The target is a DUF600 family protein from Microbacterium.

Target sequence: MSSDVTADLIRALIENMKGASDDWETLAMVIDFSGGRFSGTHGYAYAPSGVISAVASRPSAIRPAVNAYIEDHYQPGAALPVAILVQFDRTKGEFEVTFEDSDASRWKVTPANIDEIREKLRPSFA

Starting nanobody sequence: QVQLQESGGGLVQAGGSLRLSCAASGTLLNVKYMGWYRQAPGKEREFVATISTGGSLDYADSVKGRFTISRDNAKNTVYLQMNSLKPEDTAVYYCAVFKIDEELGVLLKAYWGQGTQVTVSS

Structure prediction before any mutation:
């Protein structure tokens, strides 16, 4: 938002991301808090060619930005979300952050949903 | 790199049975699931069944009770026993392996076989 913590989080995710094609334009990254604490990320990068790449960011490298983001949004001792979805378009500089507080399965990738979930997570800024 | 070799497809009459096999080789470290998908002409690829390394099974509703997935860990082979086959089961059946990237910890990567044709005639 107007806070630097969101920009810092997005920057950390991108700078420490593995798996994306060089020409990716949009990103959907899920930050996982299963077990009550930050445990990692997973997501997809989308290229204009139609290539969809599975991606994740190195947990140790992004933990400070994740912690700062949580501290800005949650009071000490408050229940954390189970997941946070960060969607970003680097050509337009647009982003959206969605919090999931209870349904740990909402953005979970499984063999059963892998083709569907990649499209469900695709950024679609209105 | 993971290599997948499917076998066991063919032509069978409705009500019949087939057993598909998929042998996996190459770098199999951090495999979490092995499974089967299918694609009929003009349709999107459809999930059929998976088995996790811990033995958990999952099936599409359309095959539940008729198909059974199993594995032989010593051979790194997964099987799909298909009973009570129907014409709508006609498709190319693909084996898939899903790995967690050990470095990243959570990333689920999929590797696909070339497929085996199953044709069920009425």
């Amino acid at each position: 938002m107007s806070s630097d913590v969101t920009a810092d989080l997005i920057r950390a995710l991108i700078e420490n991301m593995k798996g994306a094609s060089d020409d990716w334009e949009t990103l959907a990254m899920v930050i996982d808090f299963s077990g009550g604490r930050f445990s990692g990320t997973h997501g997809y990068a989308y290229a204009p060619s139609g290539v969809i790449s599975a991606v994740a960011s190195r947990p140790s490298a992004i933990r400070p930005a994740v912690n700062a983001y949580i501290e800005d949004h949650y009071q000490p001792g408050a229940a954390l979300p189970v997941a946070i979805l960060v969607q970003f378009d680097r050509t337009k500089g647009e982003f959206e952050v969605t919090f999931e507080d209870s349904d740990a399965s909402r953005w979970k990738v499984t063999p059963a949903n892998i083709d569907e979930i990649r499209e469900k997570l695709r950024p679609s800024f209105a | 790199q993971v290599q997948l070799q499917e076998s066991g497809g063919g032509l069978v009459q409705a009500g019949g049975s087939l057993r598909l096999s998929c042998a996996a080789s190459g770098t199999l470290l951090n495999v979490k699931y092995m499974g089967w998908y299918r694609q009929a002409p003009g349709k999107e690829r459809e999930f059929v069944a998976t088995i996790s390394t811990g033995g958990s099974l999952d099936y599409a509703d359309s095959v539940k009770g008729r198909f059974t997935i199993s594995r032989d860990n010593a051979k790194n082979t997964v099987y799909l026993q298909m009973n009570s086959l129907k014409p709508e089961d006609t498709a190319v059946y693909y084996c898939a392996v899903f790995k967690i990237d050990e470095e990243l910890g959570v990333l689920l990567k999929a590797y696909w076989g070339q497929g085996t044709q199953v044709t069920v005639s009425s």

All structures and effects on binding described here are computed by a model, not measured.

The first step makes three mutations in the nanobody, numbered sequentially along its chain: glutamate in place of Thr50 in CDR2, and methionine in place of Leu104 and aspartate in place of Leu107 in CDR3. Predicted affinity falls sharply. In the parent sequence, the best design so far, Thr50 rests against target Pro111, Leu104 against target Lys18 and Ala56, and Leu107 against target Ala54 and Val55. The variant has no reliable pose, but two new carboxylates beside nonpolar surfaces are a plausible cost. The mutations are dropped.

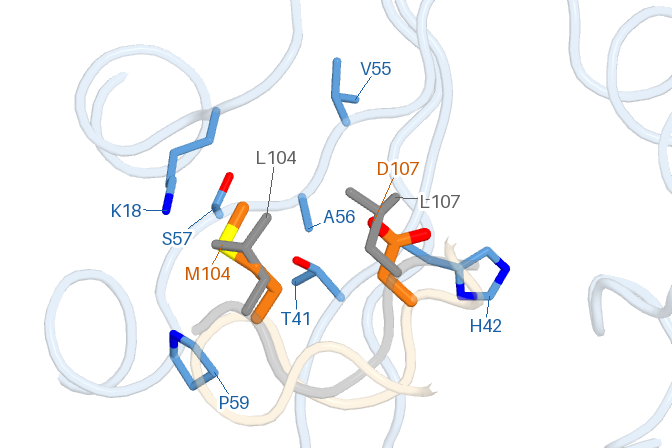
Methionine in place of Leu104 and aspartate in place of Leu107, with old side chains gray, new ones orange, and target residues, including Lys18, Val55 and Ala56, blue. These views use one predicted model apiece and draw its polar contacts as dashes; the text follows the consensus of the predictions, so the two can differ.

The next step combines asparagine in place of Thr50, serine in place of Asp58 in CDR2, and arginine in place of Leu107. This variant ranks lower and is set aside. Asp58 only grazes target Ala112, so the changes facing target Pro111, Ala54 and Val55 are likelier causes, although the model cannot place the new binder with confidence.

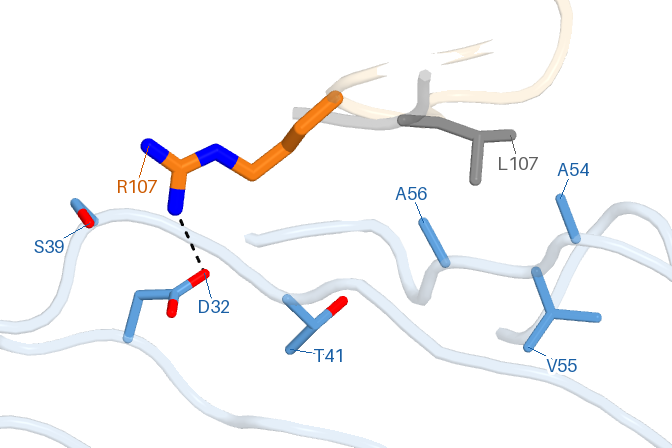
Arginine in place of Leu107, near target Ala54, Val55 and Ala56.

With proline in place of Thr50 alone, computed binding goes down steeply, and threonine stays. No dependable pose shows what becomes of the contact with target Pro111. Proline lacks a backbone amide hydrogen and restricts the chain, so it may distort the strand that presents this position.

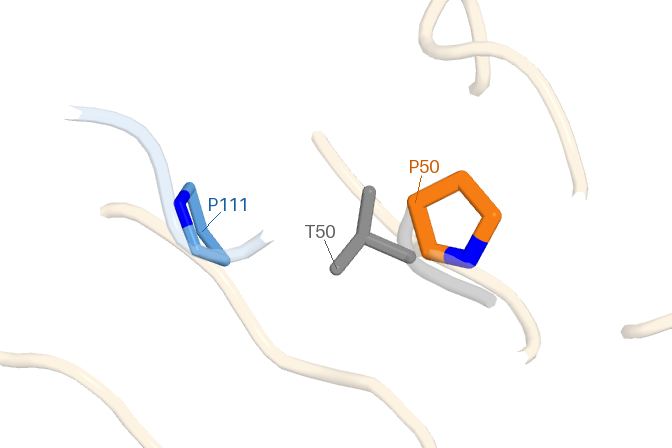
Proline in place of Thr50, beside target Pro111.

Methionine in place of Leu108, in CDR3, leaves predicted affinity about the same. Both side chains lie against target Val109 and Thr110, as expected for hydrophobic residues of similar size. The parent sequence keeps leucine.

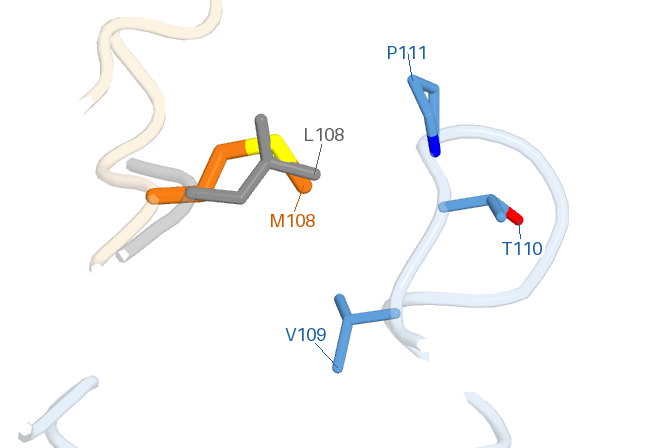
Methionine in place of Leu108, with target Val109, Thr110 and Pro111.

Isoleucine in place of Ala110, also in CDR3, ranks higher and enters the parent sequence. Like alanine, it only brushes target Ile114, but the contacts around it change. Binder Val106 gains target Ala56 and binder Leu108 gains target Ala54, while binder Leu107 loosens from target Ala54 and Val55, and binder Phe98 from target Ile114. The benefit may be indirect, with the branched side chain resettling the loop.

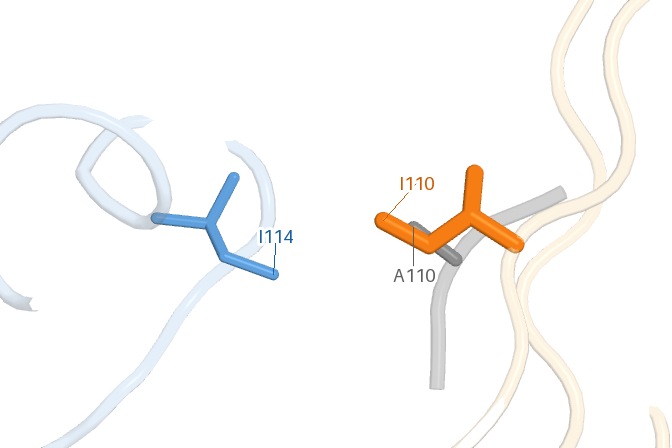
Isoleucine in place of Ala110, near target Ile114.

Next come isoleucine in place of Thr50, aspartate in place of Leu104 and glutamate in place of Leu108. Computed binding goes far down, and none is kept. In the parent sequence, Leu104 now meets target Lys18, Ala56 and Arg58, and Leu108 covers target Ala54 and Val55. Acids probably sacrifice this packing despite the positive charges nearby, though there is no trustworthy pose to check, and position 50 may contribute.

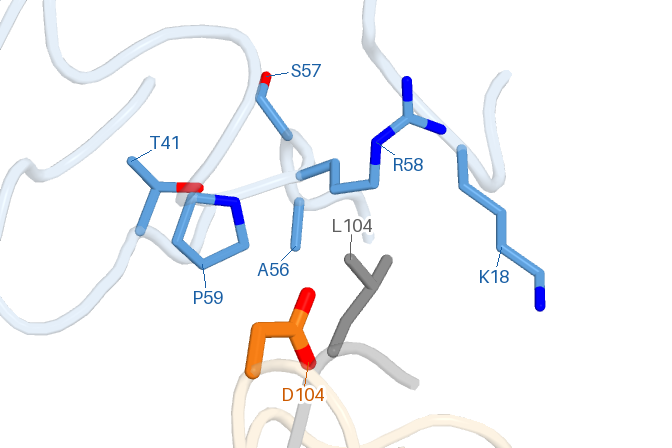
Aspartate in place of Leu104, laid onto the earlier pose near target Lys18, Ala56 and Arg58.

A variant with alanine in place of Tyr33 in CDR1, glutamate in place of Asp101 in CDR3 and tryptophan in place of Leu107 ranks far lower and is discarded. Its pose is uncertain. Alanine removes a ring that lies against target Pro111, glutamate lengthens the side chain that forms a salt bridge with target Lys18, and tryptophan adds bulk where leucine just reaches target Ala54 and Val109. Any of these could matter.

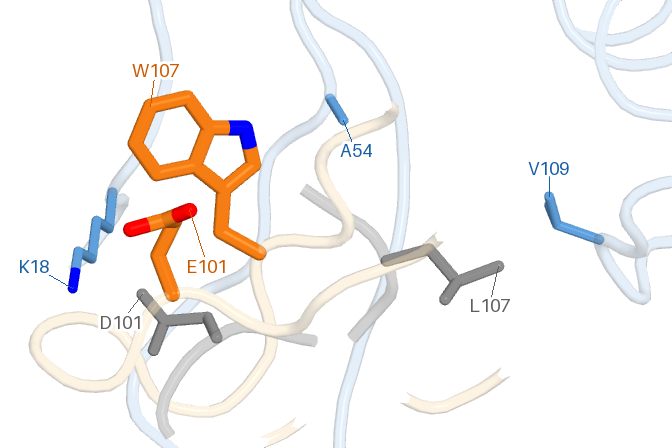
Tryptophan in place of Leu107 and glutamate in place of Asp101, laid onto the earlier pose with target Lys18, Ala54 and Val109.

With valine in place of Leu108, predicted affinity falls, so leucine remains. Leucine spans target Ala54 and Val55, whereas valine reaches only Ala54. Binder Tyr37 gains packing against target Pro111, but this does not make up the difference. The single mutation suggests that position 108 needs length as well as hydrophobicity.

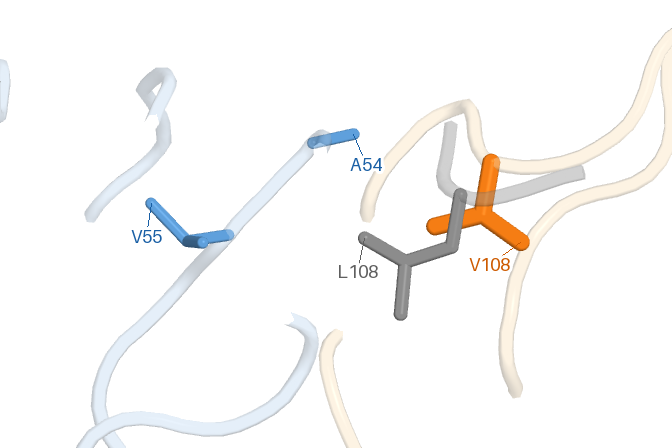
Valine in place of Leu108, with target Ala54 and Val55.

The following step puts methionine in place of Tyr33, glycine in place of Asp101 and tyrosine in place of Leu108. Predicted affinity falls a long way, and the parent sequence stands. The ring on target Pro111 and the charge paired with target Lys18 are both removed, and tyrosine may fit poorly against target Ala54 and Val55. The model finds no convincing pose, and the effects cannot be separated.

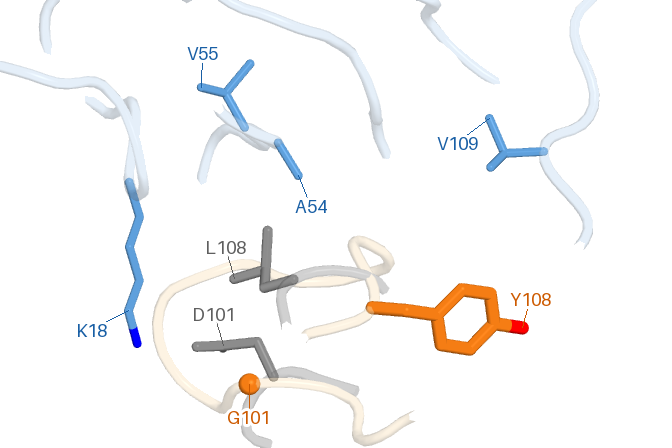
Tyrosine in place of Leu108 and glycine in place of Asp101, laid onto the earlier pose with target Lys18, Ala54 and Val55.

Three CDR3 mutations follow: tryptophan in place of Phe98, phenylalanine in place of Leu104 and proline in place of Leu107. Computed binding goes up, and all three are carried forward. Where Phe98 meets only target Pro111, the larger indole also covers target Val109, Thr110 and Ile114. Phe104 keeps target Lys18, Ala56 and Arg58 and adds Ser57. Pro107 makes only glancing contact with target Ala54 but may stiffen the loop. Meanwhile binder Leu108 gains target Lys18, and binder Val106 loses target Ala56. Broader aromatic packing is a reasonable explanation, though no mutation is tested alone.

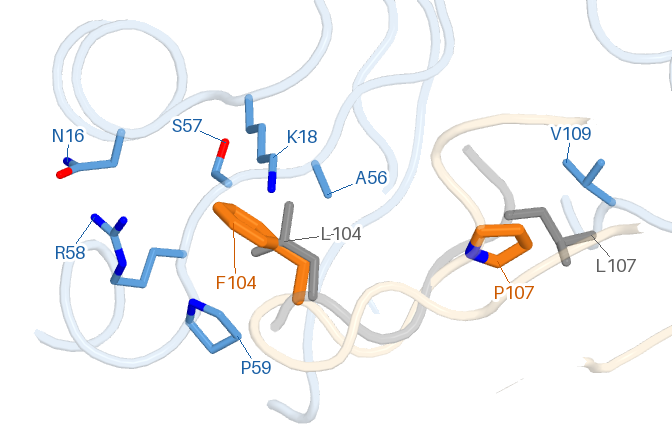
Phenylalanine in place of Leu104 and proline in place of Leu107, with target Lys18, Ala56, Ser57 and Arg58.

With glutamine in place of Glu103, valine in place of Pro107 and glutamate in place of Leu108, the design ranks lower and is not kept. Gln103 still touches target Arg58 but cannot preserve the salt bridge. Val107 sits against target Ala54 and Ala56. Glu108 retains target Ala54 and hydrogen bonds to target Tyr44, but gives up leucine's contacts with target Lys18 and Val55. The new contacts may not repay the lost ion pair and the cost of stripping water from a carboxylate.

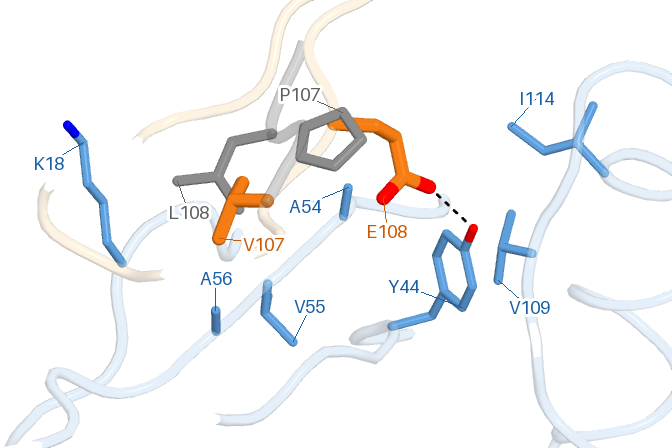
Glutamate in place of Leu108 and valine in place of Pro107, with target Tyr44, Ala54, Val55 and Ala56.

Lysine in place of Ile100 leaves computed binding essentially unchanged. Neither side chain makes a lasting contact with the target, which may be why this CDR3 position tolerates such different chemistry. Isoleucine is retained.

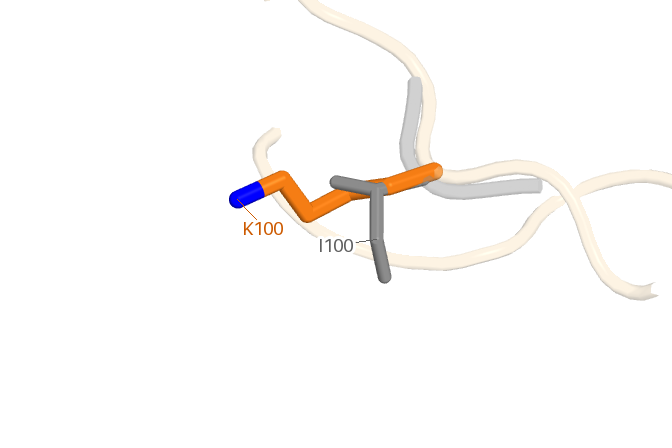
Lysine in place of Ile100, with no target residue close enough to draw.

The next variant carries leucine in place of Tyr33, phenylalanine in place of Asp58 and tyrosine in place of Asp101. It ranks far lower and is dropped. The original residues supply packing on target Pro111, a faint contact with target Ala112 and the salt bridge to target Lys18, respectively; their replacements cannot be placed reliably. Once again, a large loss accompanies removal of the Tyr33 ring.

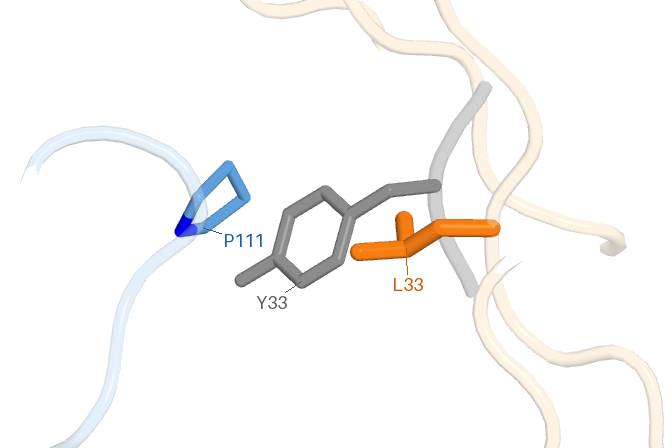
Leucine in place of Tyr33, beside target Pro111.

Tyrosine in place of Asp101 returns, now with aspartate in place of Ser52 in CDR2 and isoleucine in place of Val106 in CDR3. Predicted affinity rises, and this becomes the parent sequence. Neither Asp52 nor Tyr101 holds a steady contact, and Ile106 trades valine's packing on target His42 for a light touch on target Ala56. The pose shifts: binder Glu102 now hydrogen bonds to target His42, although close to the like-charged target Asp32, and binder Pro107 meets target Lys18. The salt bridges to target Lys18 and Arg58 disappear, as does the packing of binder Phe104 on target Lys18 and Ala56.

These contacts do not readily explain the gain. They do suggest that the Asp101 salt bridge is dispensable, which strengthens the suspicion that Tyr33 matters in the earlier combinations.

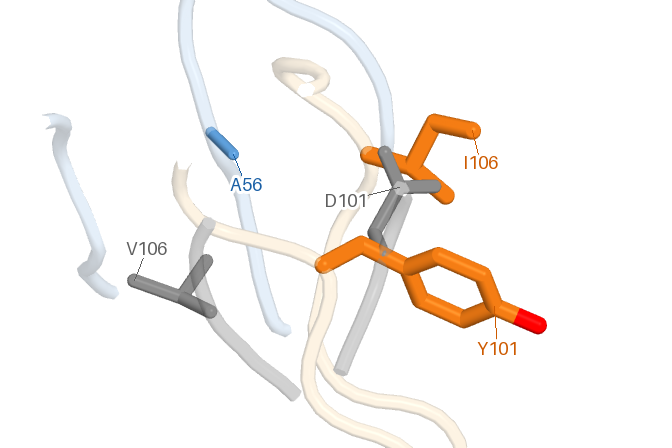
Isoleucine in place of Val106 and tyrosine in place of Asp101, with target Ala56 and the old binder laid onto the new pose.

Isoleucine in place of Met34, in CDR1, sends computed binding down, so methionine stays. Neither residue has a steady target contact, yet binder Tyr37 loses its packing on target Pro111, and binder Glu102 leaves target His42 and Asp32. This position usually points into the nanobody core, where a branched side chain could subtly reshape the binding surface.

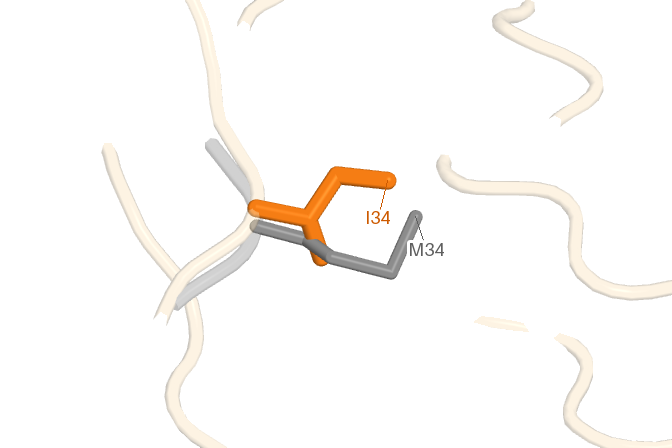
Isoleucine in place of Met34, with no target residue near enough to show.

Another step brings arginine in place of Glu102, leucine in place of Phe104 and alanine in place of Gly105. Predicted affinity falls heavily, and the parent sequence is unchanged. Arginine removes the like-charge pairing with target Asp32, but it loses the hydrogen bond and packing with target His42 and merely skims target Ser34, Ser39 and Pro59. Position 104 makes little contact either way, while Ala105 settles against target Ser57 and Arg58. Losing the histidine contact may be costly, as may losing glycine's backbone freedom.

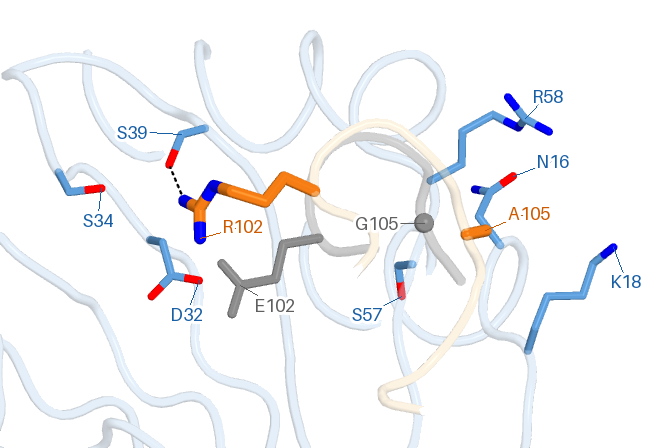
Arginine in place of Glu102 and alanine in place of Gly105, with target Asp32, Ser34, Ser39, Ser57 and Arg58.

With glycine in place of Leu29 and isoleucine in place of Val31 in CDR1, plus threonine in place of Leu57 in CDR2, the design ranks far lower and is discarded. None of these positions steadily touches the target, before or after. Even so, binder Glu102 parts from target His42 and Asp32, and binder Pro107 from target Lys18, while binder Phe104 gains target Arg58. The effect is probably indirect, perhaps through altered support for CDR3.

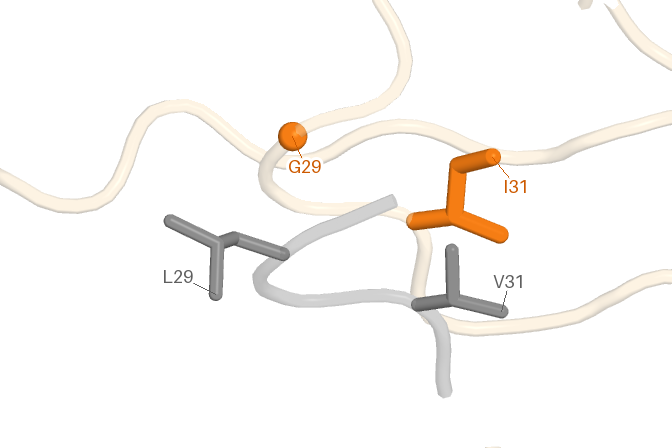
Glycine in place of Leu29 and isoleucine in place of Val31, with no target residue within drawing range.

The best design overall comes from the fourteenth step and carries Asp52, Trp98, Tyr101, Phe104, Ile106, Pro107 and Ile110. It ranks far higher than the starting nanobody, and its interface is predicted with moderate confidence.

Final sequence: QVQLQESGGGLVQAGGSLRLSCAASGTLLNVKYMGWYRQAPGKEREFVATIDTGGSLDYADSVKGRFTISRDNAKNTVYLQMNSLKPEDTAVYYCAVWKIYEEFGIPLKIYWGQGTQVTVSS

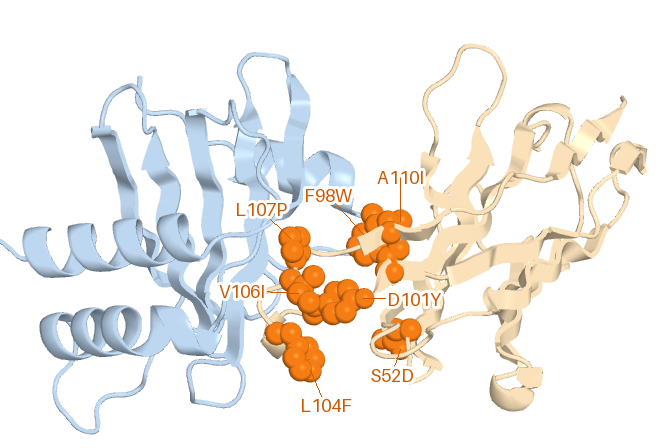
The final complex, with the target pale blue, the binder pale orange, and side chains that differ from the start as orange spheres.

The predictions favor a binder that surrounds target Pro111 with aromatic side chains. Binder Tyr33, Trp98 and the framework residues Tyr37 and Phe47 provide them, alongside the small Thr50. Tyr37 also hydrogen bonds to that proline's backbone, Phe47 reaches target Ala112, and Trp98 extends over target Val109, Thr110 and Ile114.

At target Lys18, Ala54 and Val55, the predictions favor nonpolar packing from CDR3, supplied by Pro107 in the final pose and by Leu108 in earlier ones. Binder Glu102 adds a hydrogen bond to target His42, and isoleucine is preferred over alanine at binder position 110 despite little direct contact.

In the binder, single mutations argue against proline at 50, the shorter valine at 108 and isoleucine at 34. Combined mutations argue, less directly, against charges at 107 or 108, removing the ring at 33, other replacements of Thr50 and reversing the charge at 102. Residues that may support the loops also deserve care, since predicted affinity can fall even when the mutated side chains make no steady contact with the target.